Q: What surface does the binder cover? The target is a helix-turn-helix protein from an unclassified Pelotomaculum, possibly just one domain of it: MTVIELCRRAKGLSGVQLAKNLNLSRVVVSKIETGHKTWPRLRRDVSEALGVNEDVLFDETGRARVVPESELLKLLITKVN

The starting design is a 66-residue minibinder: QSEEREELLKKIREIIDDVIETSDDEEFTEALRMLFRYIKQVKDVEDLKEALEFLKDFIEDYKANQ

In silico complex, binder last:
């Protein structure tokens, strides 16, 4: 799971809804979310759509950051409290 | 830079049009049309070169999964 997908789900947005907000197809959003290299305007638009800083969402090569499984488990455990 | 931008957009459009003419997948062809409209907003030539690379990867991934 990428940080983009996690943040999108945390806002209660479907992939289709995010795609609509970006004026892109869901298929293209899927490629962004799964680590295709992006360009600056696209990264800015995704950041604004999610309300999350680009550096949190994308790595230094412009690809979606992957959330380690251990971090996902920590978030699930702490969220209950 | 304006002429280089227009040449890149022409190349991007030609790639998209070729795929649309040879594909019967309406979801995929609509995805390409929407992607082109989005790419047309890009002003910077270096960003358009990166968008072209995204486009090529997108098409190649699609063909590999057919």
């Amino acid at each position: 799971m990428t940080v983009i997908e996690l943040c999108r789900r945390a806002k209660g947005l479907s992939g289709v809804q995010l795609a609509k907000n970006l004026n892109l197809s869901r298929v293209v959003v899927s490629k962004i979310e799964t680590g295709h290299k992006t360009w600056p305007r696209l990264r800015r638009d995704v950041s604004e759509a999610l309300g999350v800083n680009e550096d949190v969402l994308f790595d230094e090569t412009g690809r979606a950051r992957v959330v380690p499984e251990s971090e996902l488990l920590k978030l699930l455990i702490t969220k209950v409290n | 830079q304006s002429e280089e931008r227009e040449e890149l957009l022409k190349k991007i459009r030609e790639i998209i049009d070729d795929v649309i003419e040879t594909s019967d997948d309406e979801e995929f062809t609509e995805a390409l049309r929407m992607l082109f409209r989005y790419i047309k907003q890009v002003k910077d030539v270096e960003d358009l070169k990166e968008a072209l690379e995204f486009l090529k990867d997108f098409i190649e991934d699609y063909k590999a999964n057919q």

A: It covers a patch of helices and loops where the target's Leu24, Val27, Val28, Ile32, Trp39, Pro40 and Leu42 offer nonpolar surface, alongside its polar Lys31, His36, Arg41 and Asp45. The binder meets it mainly with its second and third helices. All structures and binding outcomes here are computed, and none is measured.

Q: What happens if the binder's glutamate 6 goes to leucine and isoleucine 39 to alanine?

A: The pair is predicted to destabilize the complex. Position 6, in the first helix, has no steady target contact either way. Ile39, in the second, rests against the target's Trp39, and alanine loses that contact, which is the likelier cause.

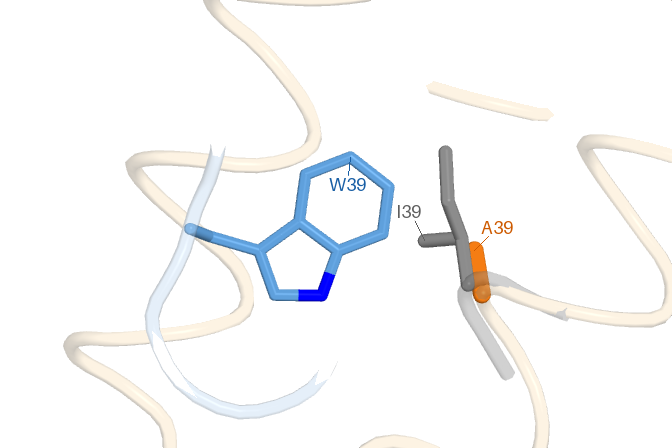
Isoleucine 39 to alanine beside the target's Trp39, with the old side chain gray, the new one orange and target residues blue. Here and below, any dashes link polar atoms that lie close in one sampled model; the description keeps to bonds found in a majority of the models.

Q: And phenylalanine 58 to tryptophan, in the third helix?

A: This replacement is predicted to destabilize the complex. Phe58 lies against the target's Val27, Val28 and Lys31. With tryptophan, no reliable binding arrangement emerges; perhaps the larger ring does not fit.

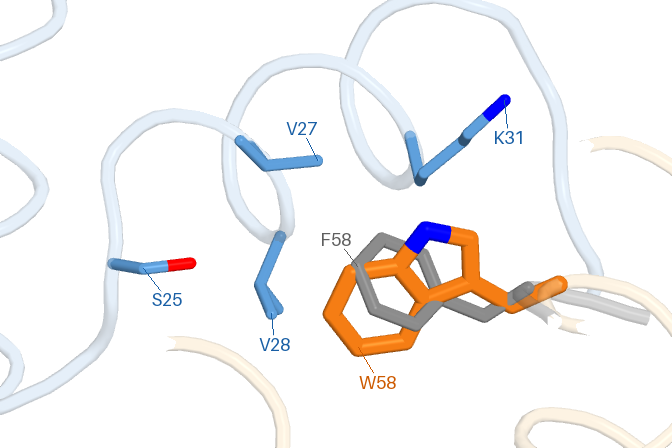
Phenylalanine 58 to tryptophan, with the target's Ser25, Val27, Val28 and Lys31.

Q: What about phenylalanine 36 to leucine, glutamine 41 to glycine and alanine 51 to glutamine?

A: Together they are predicted to destabilize the complex. Position 36 stays off the target, glycine loses Gln41's hydrogen bond to the target's Arg41, and Gln51 still meets its Trp39. The binder's Leu35 and Glu53 gain contacts, but its Ile39 and Val42 leave the target's Trp39, and its Phe54 leaves the target's Ile32. No single replacement can be blamed.

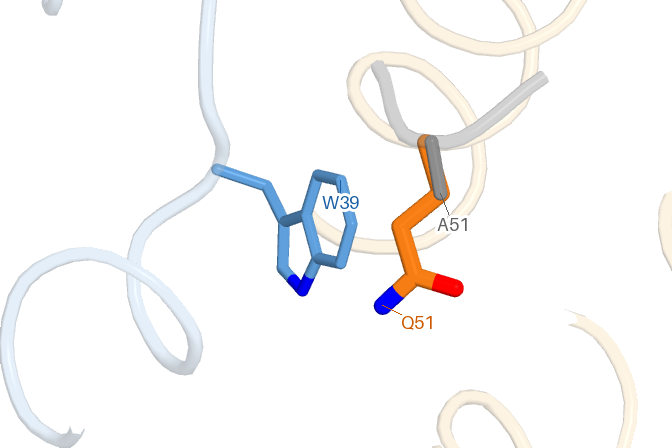
Alanine 51 to glutamine, with the target's Trp39.

Q: How does phenylalanine 58 to asparagine fare?

A: It is predicted to destabilize the complex. The ring's contacts with the target's valines and Lys31 give way to an uncertain placement of the binder. Since tryptophan also loses out, this site seems to need both nonpolar character and a particular size.

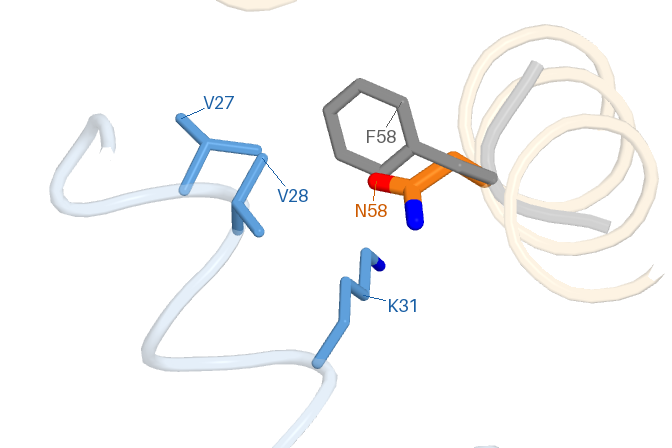
Phenylalanine 58 to asparagine, with the target's Val27, Val28 and Lys31.

Q: And aspartate 57 to asparagine?

A: This is predicted to stabilize the complex, and the variant becomes the incumbent, the best design so far. Both side chains, on the third helix, only graze the target's His36, so contacts do not explain the gain. Removing a negative charge may help.

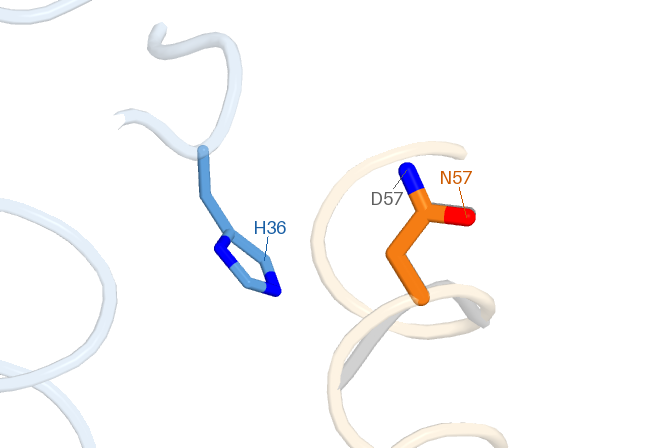
Aspartate 57 to asparagine, with the target's His36.

Q: Suppose leucine 35 goes to isoleucine, tyrosine 38 to arginine and glutamine 41 to arginine?

A: Against the incumbent, these second-helix replacements are predicted to destabilize the complex. Ile35 settles against the target's Val28. Arg38 keeps tyrosine's contacts with the target's Leu24, Trp39 and Leu42, trades a hydrogen bond to its Asp45 for a salt bridge, and bonds to its Leu22 backbone. Position 41, however, loses hold of the target's Arg41, possibly through charge repulsion. Added contacts do not guarantee a gain.

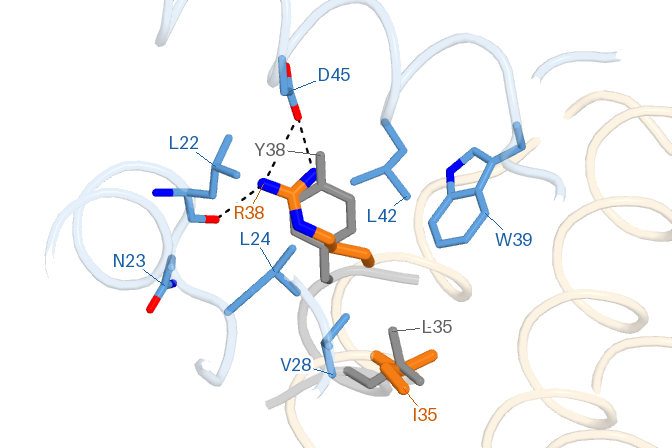
Tyrosine 38 to arginine and leucine 35 to isoleucine, with target residues including Leu24, Val28, Trp39 and Asp45.

Q: What of glutamate 3 to proline, glutamate 14 to serine and glutamate 50 to glutamine?

A: The three are predicted to stabilize the complex and are carried forward. Positions 3 and 14 sit in the first helix, without steady target contact. Position 50, in the third, skims the target's Thr38, Trp39, Pro40 and Arg43 before and after. Three negative charges disappear, but the contacts offer no clear explanation.

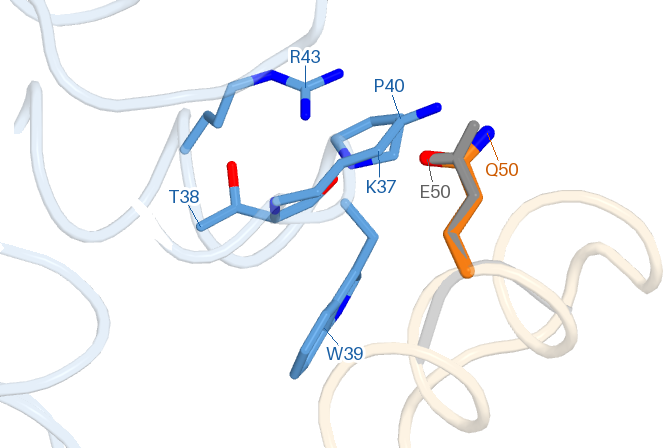
Glutamate 50 to glutamine, with the target's Lys37, Thr38, Trp39, Pro40 and Arg43.

Q: And alanine 51 to glutamine with aspartate 61 to glutamate?

A: This variant is predicted to destabilize the complex severely. Ala51 sits against the target's Trp39, while Asp61 forms a salt bridge with its Lys31 and a hydrogen bond with its His36. Afterwards the binder has no dependable placement. Both third-helix side chains grow, so either might upset the fit.

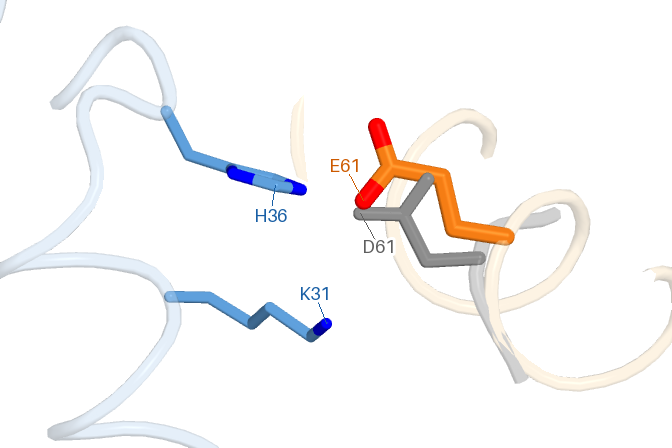
Aspartate 61 to glutamate, laid onto the earlier design's pose, with the target's Lys31 and His36.

Q: What does glutamate 30 to aspartate do, together with valine 42 to serine?

A: The combination is predicted to stabilize the complex, giving a new incumbent. Position 30 has no steady target contact. In the loop, Val42 presses on the target's Trp39, whereas serine only brushes Trp39 and Arg41. Meanwhile the binder's Asp47 gains contact with both and a hydrogen bond to the Arg41 backbone. The smaller loop residue may let Asp47 settle closer, though neither replacement is tested alone.

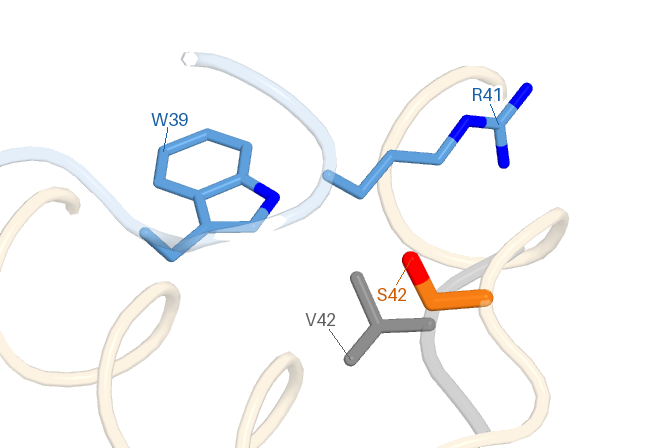
Valine 42 to serine, with the target's Trp39 and Arg41.

Q: How about glutamate 21 to alanine and phenylalanine 36 to leucine?

A: Predicted stability is essentially unchanged, so the incumbent stays. Neither position, in the first and second helices respectively, holds the target before or after. Losing a negative charge is evidently no general recipe.

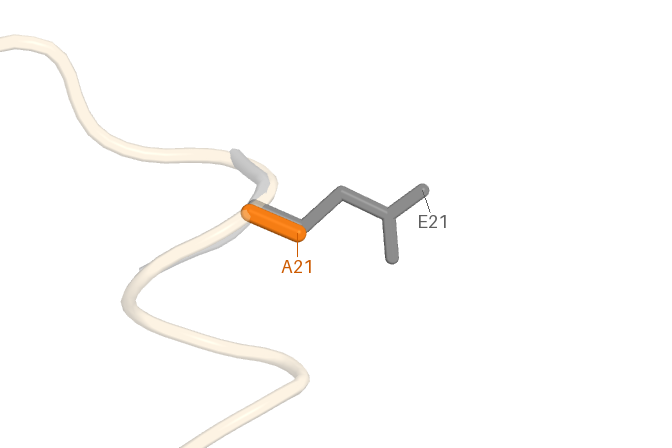
Glutamate 21 to alanine, with no target residue close enough to be drawn.

Q: And serine 23 to threonine, leucine 52 to lysine and asparagine 57 to alanine?

A: These are predicted to leave the complex about as stable, and are not kept. Loop position 23 and third-helix position 52 stay clear of the target. Ala57 grazes the target's His36 as asparagine does, suggesting that the amide itself is dispensable.

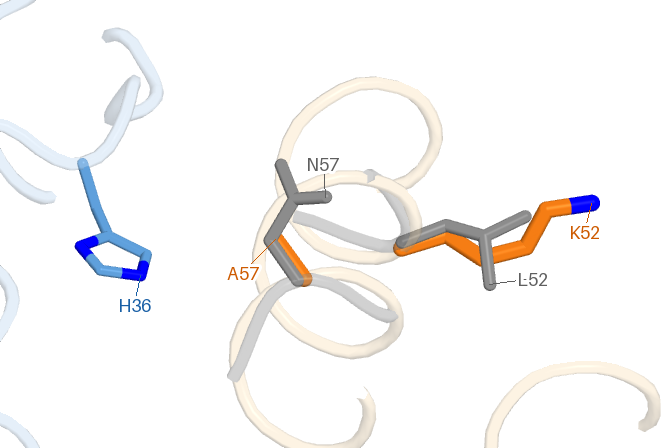
Asparagine 57 to alanine and leucine 52 to lysine, with the target's His36.

Q: What follows from glutamine 50 to phenylalanine?

A: It is predicted to destabilize the complex greatly. In the incumbent, Gln50 lies against the target's Trp39. Phenylalanine keeps that contact and adds the target's Lys37, but the binder's Asp47 loses the target's Pro40. The bulky ring may displace the start of the third helix.

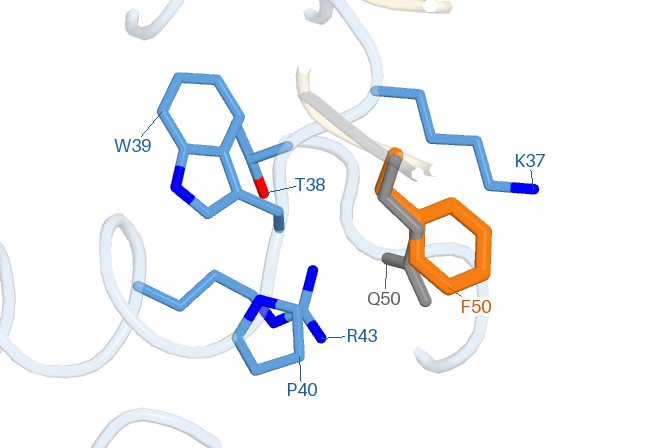
Glutamine 50 to phenylalanine, with the target's Lys37, Thr38, Trp39, Pro40 and Arg43.

Q: And leucine 35 to glutamine?

A: That replacement is predicted to destabilize the complex. Leucine lightly touches the target's Leu24 and Trp39, and glutamine its Leu24 and Val28. So small a shift explains little, but a polar amide may be unwelcome among these nonpolar neighbors.

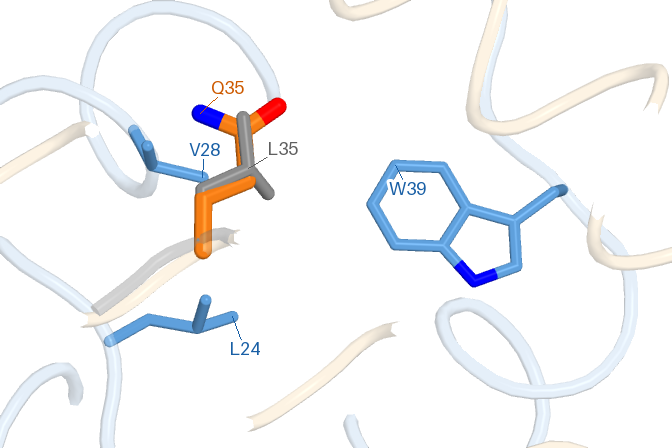
Leucine 35 to glutamine, with the target's Leu24, Val28 and Trp39.

Q: What about asparagine 65 to valine?

A: No appreciable change in stability is predicted, and the incumbent stands. Asn65, at the end of the third helix, only just reaches the target's Lys31. Valine gives up that marginal contact at no apparent cost.

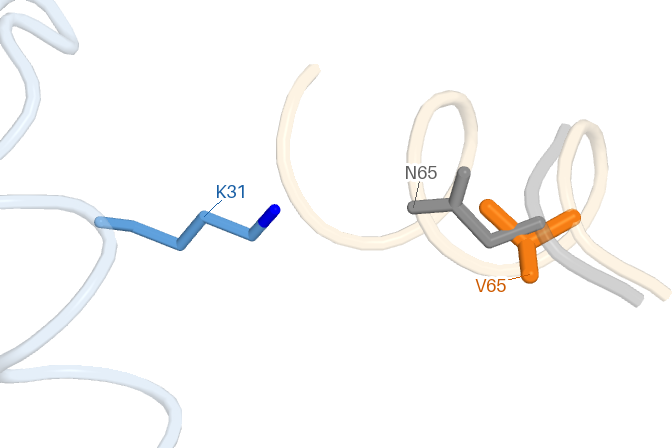
Asparagine 65 to valine, with the target's Lys31.

Q: And methionine 34 to glycine with aspartate 47 to serine?

A: These two are predicted to destabilize the complex sharply. Met34 covers the target's Leu24 and Ser25, and Asp47 fits against its Trp39, Pro40 and Arg41. The variant's position on the target is unresolved. Both replacements remove contact surface, and glycine may also weaken the second helix.

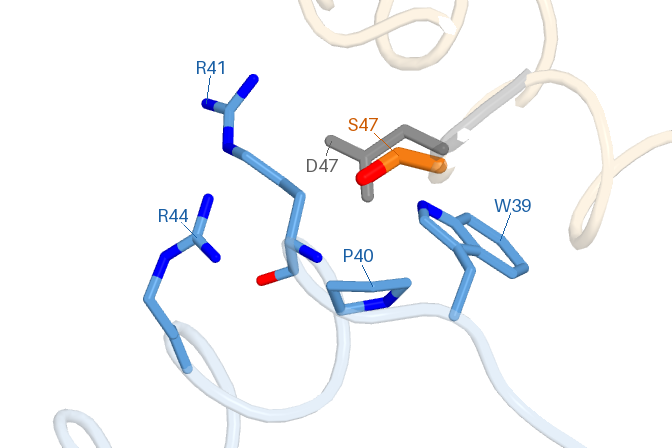
Aspartate 47 to serine, laid onto the earlier design's pose, with the target's Trp39, Pro40, Arg41 and Arg44.

Q: How do aspartate 47 to glutamine and aspartate 61 to histidine do?

A: They are predicted to destabilize the complex heavily. Asp47 bonds to the target's Arg41 backbone and Asp61 pairs with its Lys31; without them, no convincing arrangement appears. Short acidic side chains plausibly suit these positively charged spots, though their separate contributions are unknown.

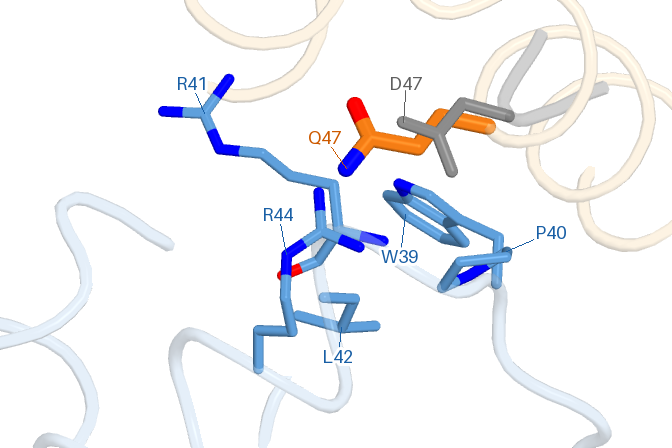
Aspartate 47 to glutamine, laid onto the earlier design's pose, with target residues including Trp39, Pro40 and Arg41.

Q: What about leucine 35 to lysine, tyrosine 38 to phenylalanine and alanine 51 to glutamate?

A: The set is predicted to destabilize the complex by a wide margin. The variant cannot be placed reliably, so new contacts are unknown. Phenylalanine lacks the hydroxyl with which Tyr38 bonds to the target's Asp45, and charges replace two nonpolar binder residues beside the target's Trp39. Any of these could contribute.

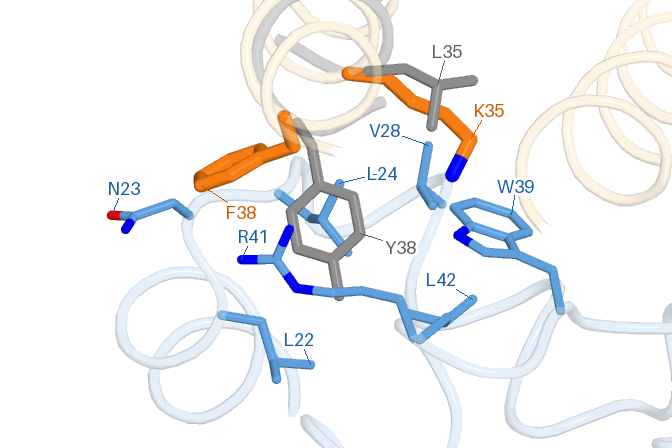
Tyrosine 38 to phenylalanine and leucine 35 to lysine, laid onto the earlier design's pose, with target residues including Leu24, Val28, Trp39 and Leu42.

Q: And leucine 35 to isoleucine with alanine 51 to glutamine?

A: This pairing is predicted to destabilize the complex strongly. Both original residues border the target's Trp39, and the variant has no trustworthy docked position. Every variant enlarging Ala51 fares worse, which suggests limited room there, although each carries other replacements too.

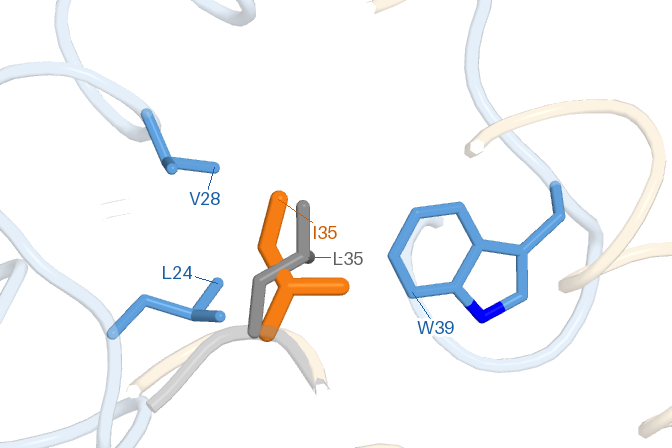
Leucine 35 to isoleucine, with the target's Leu24, Val28 and Trp39.

Q: What happens with serine 42 to aspartate and glutamine 50 to asparagine?

A: Together they are predicted to destabilize the complex. Asp42 gains a hydrogen bond to the target's Trp39 and a salt bridge with its Arg41. Yet the shorter Asn50 hardly reaches Trp39, and the binder's Asp47 loses its contact and backbone bond with Arg41. The new bonds may come at the expense of more useful ones.

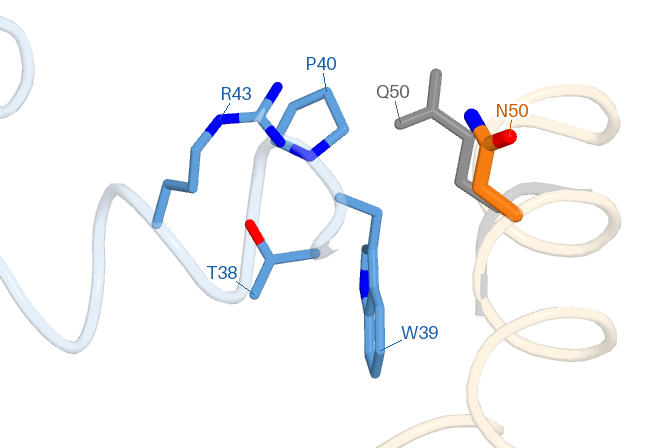
Glutamine 50 to asparagine, with the target's Thr38, Trp39, Pro40 and Arg43.

Q: Which design is best overall?

A: The incumbent, which carries glutamate 3 to proline, glutamate 14 to serine, glutamate 30 to aspartate, valine 42 to serine, glutamate 50 to glutamine and aspartate 57 to asparagine. Its interface is modelled with confidence, and the replacements together are predicted to stabilize the complex greatly relative to the start. Its sequence is: QSPEREELLKKIRSIIDDVIETSDDEEFTDALRMLFRYIKQSKDVEDLKQALEFLKNFIEDYKANQ

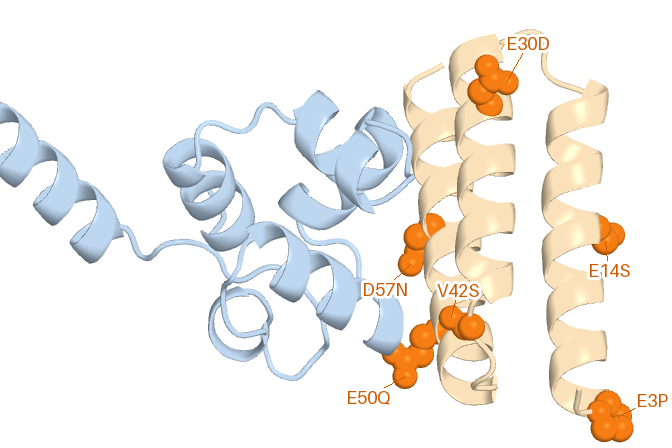
The whole final complex, with the target pale blue, the binder pale orange and side chains that differ from the start as orange spheres.

Q: So what does this target want from a binder?

A: The predictions favor surrounding the target's Trp39 with the binder's Tyr38, Ile39, Gln50, Phe54 and a small Ala51. They favor phenylalanine at binder position 58, over the target's Val27 and Val28, and nonpolar Met34 and Leu35 near its Leu24. The polar links to keep run from the binder's Tyr38 to the target's Asp45, from Gln41 and Asp47 to its Arg41, and from Asp61 to its Lys31. Small, uncharged residues appear to suit binder positions 42 and 57.

The predictions argue against tryptophan or asparagine at 58, phenylalanine at 50 and glutamine at 35, each tested alone. On the weaker evidence of combined replacements, they also discourage enlarging Ala51, replacing Asp47 or Asp61, and adding contacts that pull Asp47 away from the target.